User: How does a small protein grip a surface where exposed hydrophobic side chains lie among acidic and basic ones? The target is a DUF4625 domain-containing protein from unclassified Chitinophagaceae, and the design is a 94-residue minibinder.

Target sequence: MKFFTGIVLLASMLVLQSCEFSCSVGDKGEKNKKAVRDPKSGARILNEIKLESTDLKIEKAYLVFADGEMVPDDNIVDFSQTIKLIIVFESGWKEMEGKVHLGASEKIVVQGGEVLLDEADLFAEKLPNGMSAEDAKVISLSATINAKKEIKPLTAFTVSFRVWDKNSNAAVQGEYKLYAK

Starting design: MKRLEIDLSLSFEEVVKKIKEFAKENGAKGVYVLFHAKEEDKKLVLIVYVGKKPEDNPDLLPFGFSFFMPLNFDDEKFKRIMERNKERLKELLA

Model: It has to cover the greasy patches while giving nearby charges suitable partners. Here the binder's second helix lies along the target's Asp67–Asp73 loop and ends near its Arg44, Leu46, Lys60 and Tyr62. Every structure and outcome here is a computed prediction, with nothing measured.

User: Evaluate replacing the binder's phenylalanine 63 with glycine and leucine 92 with phenylalanine.

Model: This candidate probably far outperforms the start, and becomes the working design. Phe92, ending the helix, keeps leucine's contacts with target Arg44, Leu46, Lys60 and Tyr62 and adds Ala35. The ring plausibly fills that patch better, though Gly63, still grazing target Val138, may contribute.

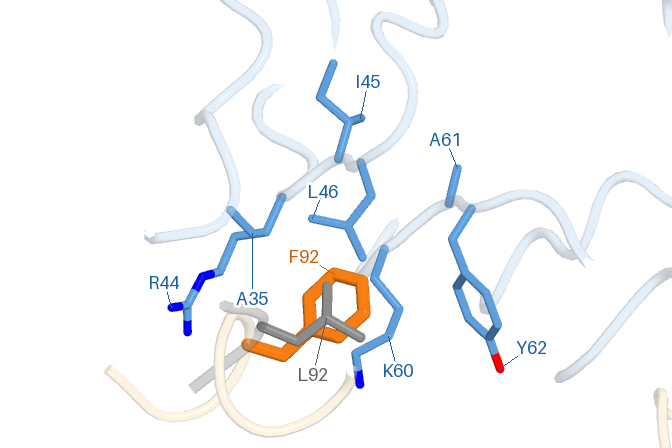
Leucine 92 (old, gray) to phenylalanine (new, orange), with target residues in blue, including Arg44, Leu46 and Tyr62. Only one of the repeated predictions is pictured each time, with dashes for its possible hydrogen bonds; the text counts only contacts that most of the models share.

User: Tell me if proline 62 to asparagine with isoleucine 81 to valine compromises binding.

Model: Yes, predicted binding is compromised. Loop residue 62 loses its light touch on target Asp135, and the shorter Val81 keeps target Glu69 but no longer reaches Asp67. Either loss could matter.

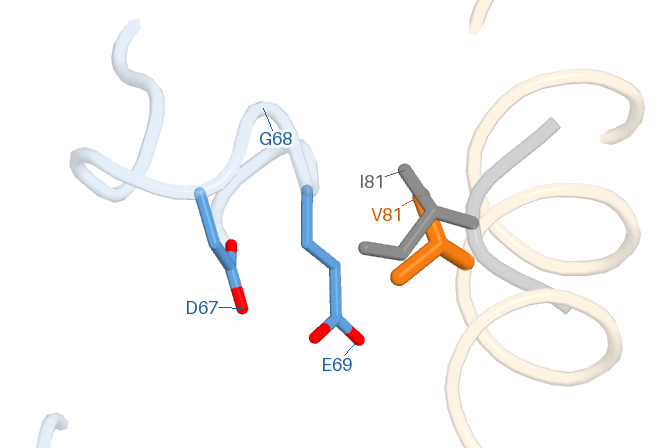
Isoleucine 81 to valine beside target Asp67, Gly68 and Glu69.

User: How do aspartate 59 to glutamate, glycine 64 to arginine and phenylalanine 67 to tyrosine affect the favourability of binding?

Model: It goes down sharply in the prediction. The binder shifts, and residue 59 loses its salt bridge to target Lys84 and hydrogen bond to Ser142. Arg64 gains a salt bridge to target Asp135, while Tyr67 keeps target Asp67 but leaves Gly68.

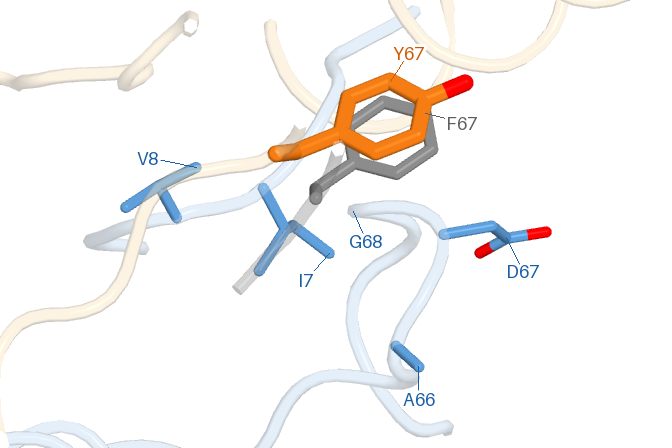
Phenylalanine 67 to tyrosine near target Ala66, Asp67 and Gly68.

User: True or false: with aspartate 56 to leucine and proline 62 to asparagine, it binds less tightly.

Model: True, it is predicted to bind far less tightly. Asp56 rests against target Lys126 in the working design, but this candidate cannot be placed reliably. Both candidates with Asn62 fare worse, hinting that proline's rigidity helps the loop.

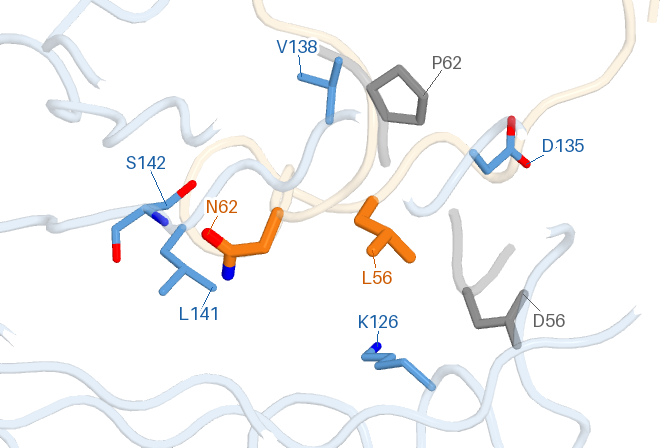
Proline 62 to asparagine and aspartate 56 to leucine, overlaid on the earlier pose near target Lys126 and Asp135.

User: True or false: isoleucine 81 to leucine with phenylalanine 92 to valine would cost binding.

Model: True, much predicted binding is lost, and no dependable pose emerges. Valine is probably too small for the patch around target Leu46 and Tyr62, though leucine's different branching could also disturb the fit against target Asp67 and Glu69.

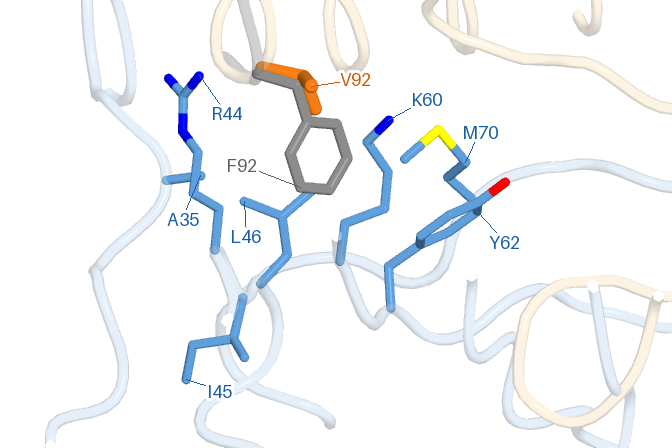
Phenylalanine 92 to valine, overlaid on the earlier pose near target Leu46 and Tyr62.

User: Evaluate proline 58 to glutamate with phenylalanine 92 to leucine.

Model: It probably underperforms the working design. Neither residue at 58 holds the target, while Leu92 gives up target Ala35 and the backbone hydrogen bond to Arg44. That supports a preference for the ring without isolating it.

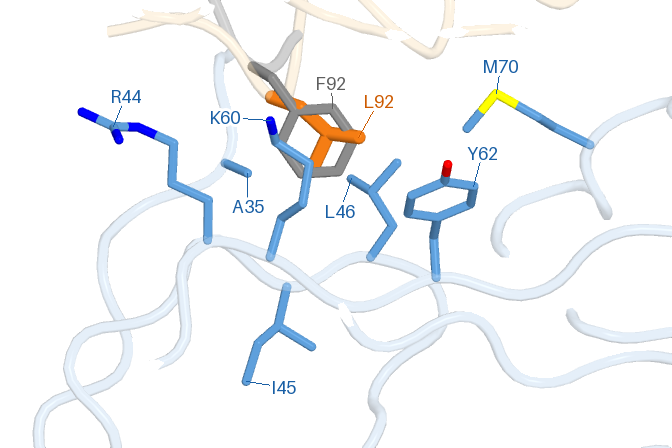
Phenylalanine 92 to leucine among target Ala35, Arg44, Leu46 and Tyr62.

User: Does glutamate 39 to valine with phenylalanine 92 to leucine compromise binding?

Model: Yes, severely, by prediction, leaving the pose uncertain. Valine cannot make loop residue Glu39's salt bridges to target Arg44 and Lys60. Since the previous Leu92 candidate suffers less, those charge pairs probably matter.

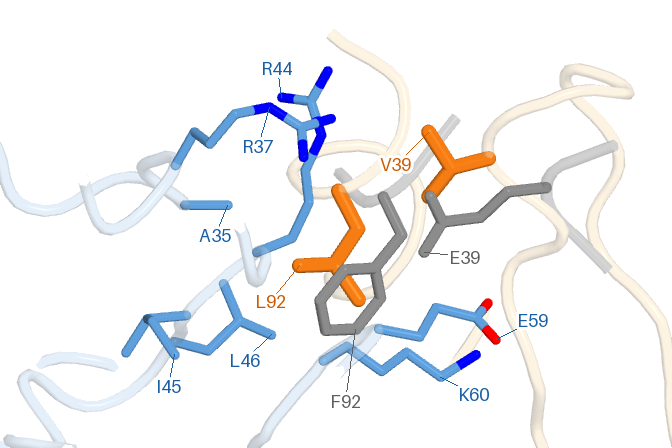
Phenylalanine 92 to leucine and glutamate 39 to valine near target Arg37, Arg44 and Lys60.

User: How is favourability affected by just glycine 64 to arginine and phenylalanine 67 to tyrosine?

Model: It is predicted to go up, and both replacements enter the working design. Where glycine had no steady partner, Arg64 pairs with the acidic target residues Glu134 and Asp135. Tyr67 keeps the ring's contacts with target Asp67 and Gly68 and adds a hydrogen bond to the Asp67 backbone. The earlier setback with this pair therefore points to the binder's Glu59, in that setting.

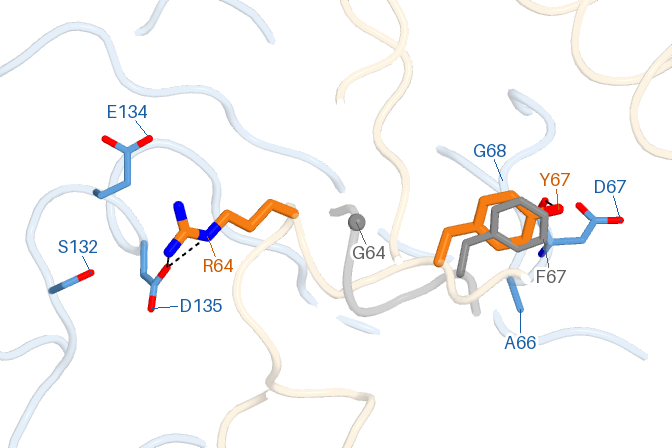
Phenylalanine 67 to tyrosine and glycine 64 to arginine, with target Asp67, Gly68, Glu134 and Asp135.

User: True or false: leucine 61 to tyrosine with alanine 94 to glutamate gives looser binding.

Model: True, much looser in the prediction. Tyr61 trades a faint contact with target Ser140 for Leu127, and terminal Glu94 adds a salt bridge to target Lys34. But the binder shifts, and its Glu91 loses target Lys33 and a backbone hydrogen bond with Ala35.

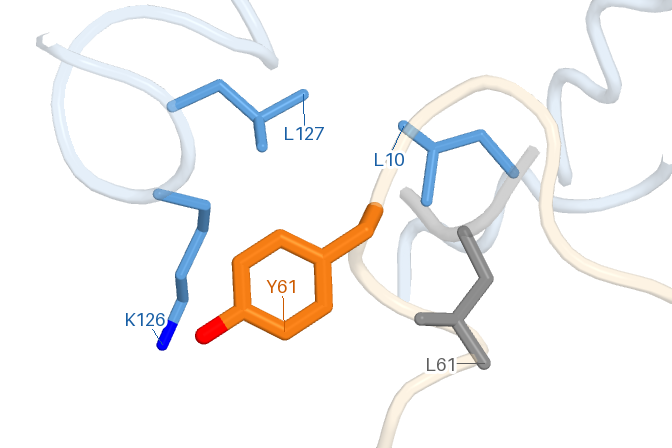
Leucine 61 to tyrosine beside target Lys126 and Leu127.

User: True or false: aspartate 59 to glutamate with phenylalanine 68 to tryptophan would cost binding.

Model: True, the predicted loss is large, with no trustworthy placement. Asp59 now only skims target Ser140 to Ser142, and strand residue Phe68 has no steady partner, so contacts explain little.

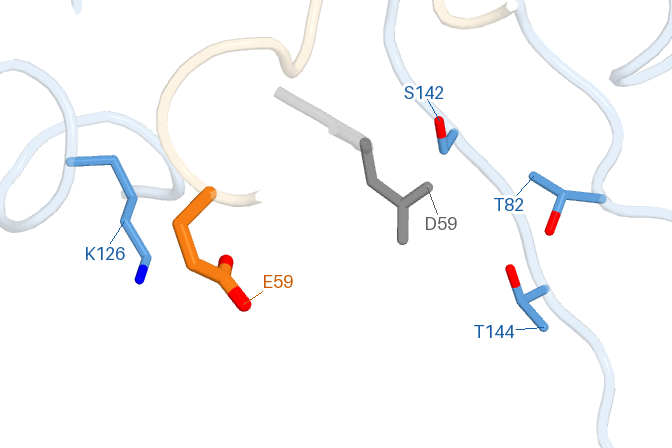
Aspartate 59 to glutamate, overlaid on the earlier pose near target Lys126 and Ser142.

User: Evaluate aspartate 59 to glutamate with alanine 94 to glutamate.

Model: It probably falls far below the working design. Glu94 leaves target Lys34 to pair with Arg44, and Glu59 merely brushes target Lys126. The binder shifts again, losing its Leu34 contact with target Val138. A new salt bridge may not repay a disturbed fit.

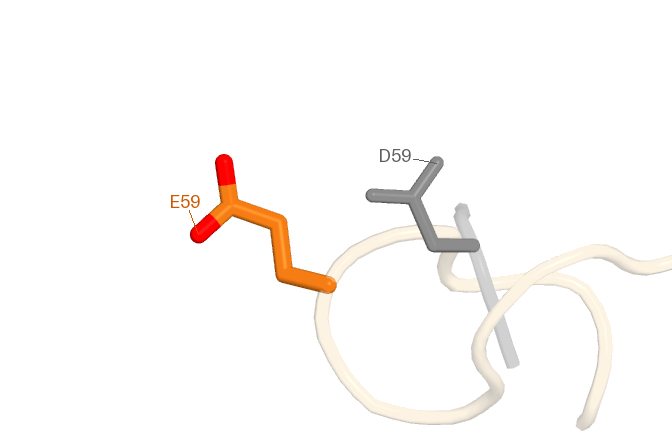
Aspartate 59 to glutamate, with the old binder laid onto the new pose and no target residue close enough to draw.

User: Tell me if histidine 36 to aspartate, aspartate 59 to glutamate and phenylalanine 65 to alanine compromise binding.

Model: They don't; they strengthen predicted binding, and all join the working design. Strand residue 36 turns a glancing contact with target Lys60 into a salt bridge, despite the target's nearby Glu59. Ala65 settles against target Val138, where phenylalanine only grazed Asp135, and Gly63 switches its backbone hydrogen bond from target Val138 to Ser140. The binder's Glu59 has no steady partner, so it may simply be tolerated here.

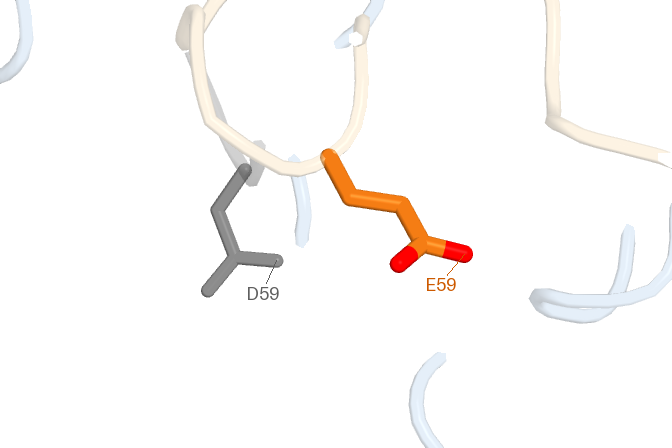
Aspartate 59 to glutamate, with the old binder overlaid on the new pose and no target residue within drawing range.

User: What happens to favourability with arginine 3 to lysine, leucine 46 to alanine and proline 58 to glutamate?

Model: It drops steeply in the prediction. Lys3 forms a salt bridge with target Glu134, which arginine only brushed, yet the pose moves. Binder positions 46 and 58 have no steady target contact before or after, so the cause may lie within the binder's fold.

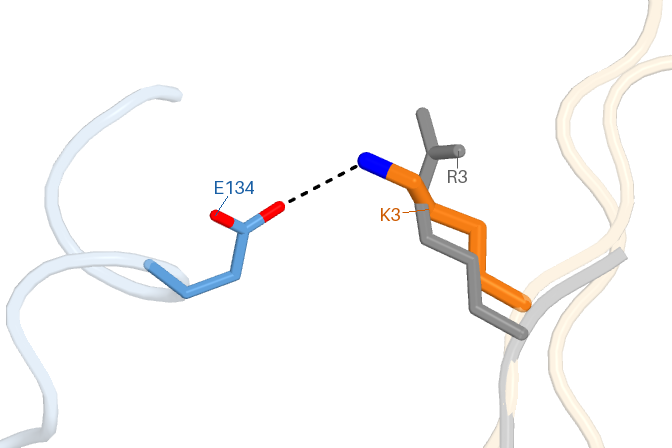
Arginine 3 to lysine beside target Glu134.

User: True or false: phenylalanine 35 to leucine, arginine 84 to glutamate and phenylalanine 92 to tyrosine loosen binding.

Model: True, predicted binding is far weaker, and the pose is unresolved. Glu84 would replace a salt bridge to target Glu69 with repulsion. Tyr92 adds a hydroxyl at a closely fitted patch, and Leu35 removes a ring that skims target Tyr62 and Gly68. Their shares cannot be separated.

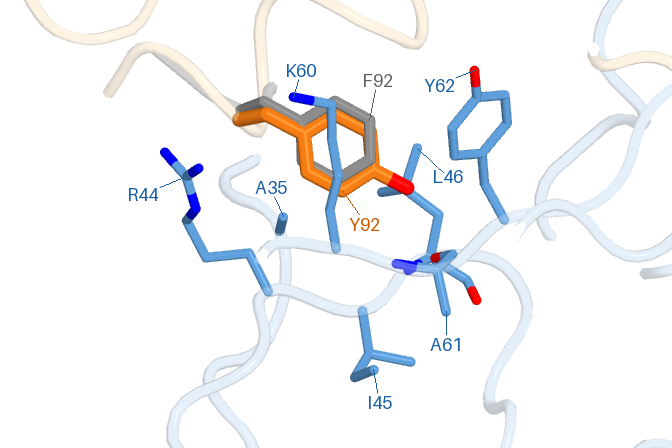
Phenylalanine 92 to tyrosine, overlaid on the earlier pose near target Arg44, Leu46 and Tyr62.

User: True or false: lysine 53 to glutamate, leucine 61 to tyrosine and alanine 94 to proline would cost binding.

Model: False; it gains predicted binding and becomes the working design. Tyr61 lies against target Leu127, which leucine only grazed. Pro94 touches target Lys34 less than alanine did, but the binder's Leu93 gains a backbone hydrogen bond there. Position 53 stays clear of the target. Tyr61's earlier setback may thus owe more to Glu94, although the background differs.

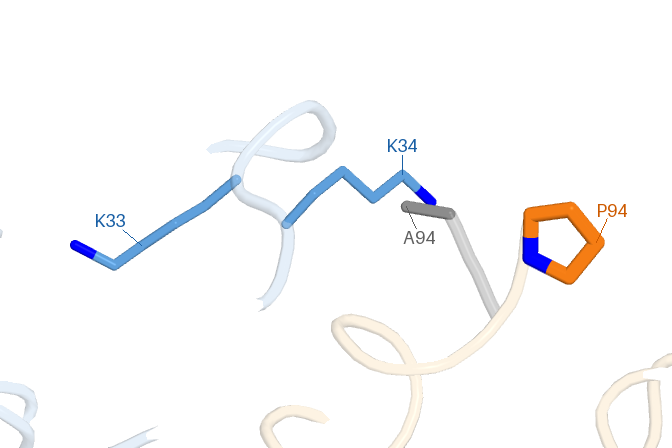
Alanine 94 to proline beside target Lys33 and Lys34.

User: Evaluate glutamate 91 to aspartate with phenylalanine 92 to tyrosine.

Model: It probably underperforms by a wide margin, with no reliable pose. The shorter aspartate may not span Glu91's contacts with target Lys33, Lys34 and Leu46. Both Tyr92 candidates fare poorly, suggesting the hydroxyl fits badly, though neither tests it alone.

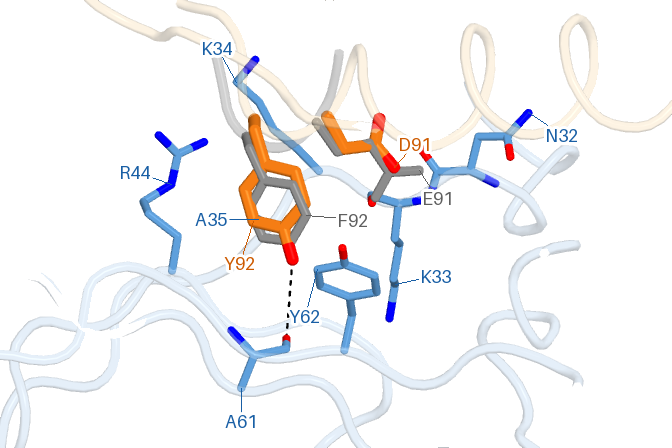
Phenylalanine 92 to tyrosine and glutamate 91 to aspartate near target Lys33, Lys34 and Tyr62.

User: Which design is best overall, and what does this target want?

Model: The candidate that adds Glu53, Tyr61 and Pro94 is best, predicted to bind far better than the start.

Final design: MKRLEIDLSLSFEEVVKKIKEFAKENGAKGVYVLFDAKEEDKKLVLIVYVGKEPEDNPELYPGRASYFMPLNFDDEKFKRIMERNKERLKEFLP

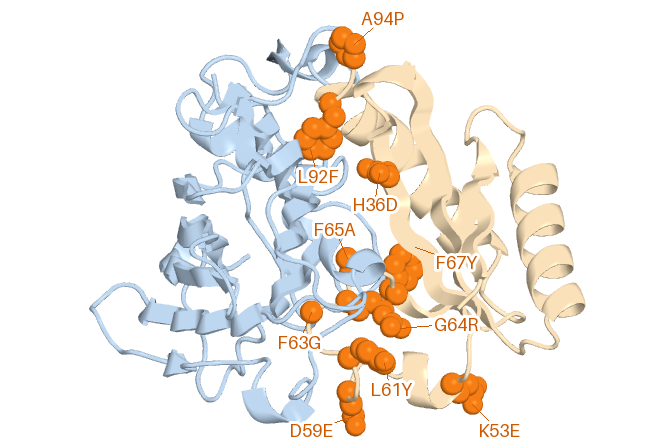
The final complex, with the target pale blue, the binder pale orange and changed side chains as orange spheres.

The predictions favor phenylalanine at binder position 92, against target Leu46 and Tyr62, with Glu91 beside it. Along that helix, Ile81 and Leu89 provide hydrophobic contact, Asn85 bonds to the target backbone, and Lys77, Arg84 and Arg88 meet target Asp67, Glu69 and Asp73. Acids at binder positions 36 and 39 suit target Lys60, Arg37 and Arg44. The binder's loop favors Tyr61 and Pro62 near target Leu127, small residues at 63 and 65, and Arg64 facing target Asp135, while its Tyr67 bonds to the target backbone.

The predictions discourage smaller or hydroxyl-bearing residues at 92, asparagine at 62, glutamate at 94, and losing the charge pairs at 39 or 84. Since these replacements come in groups, each preference remains an inference.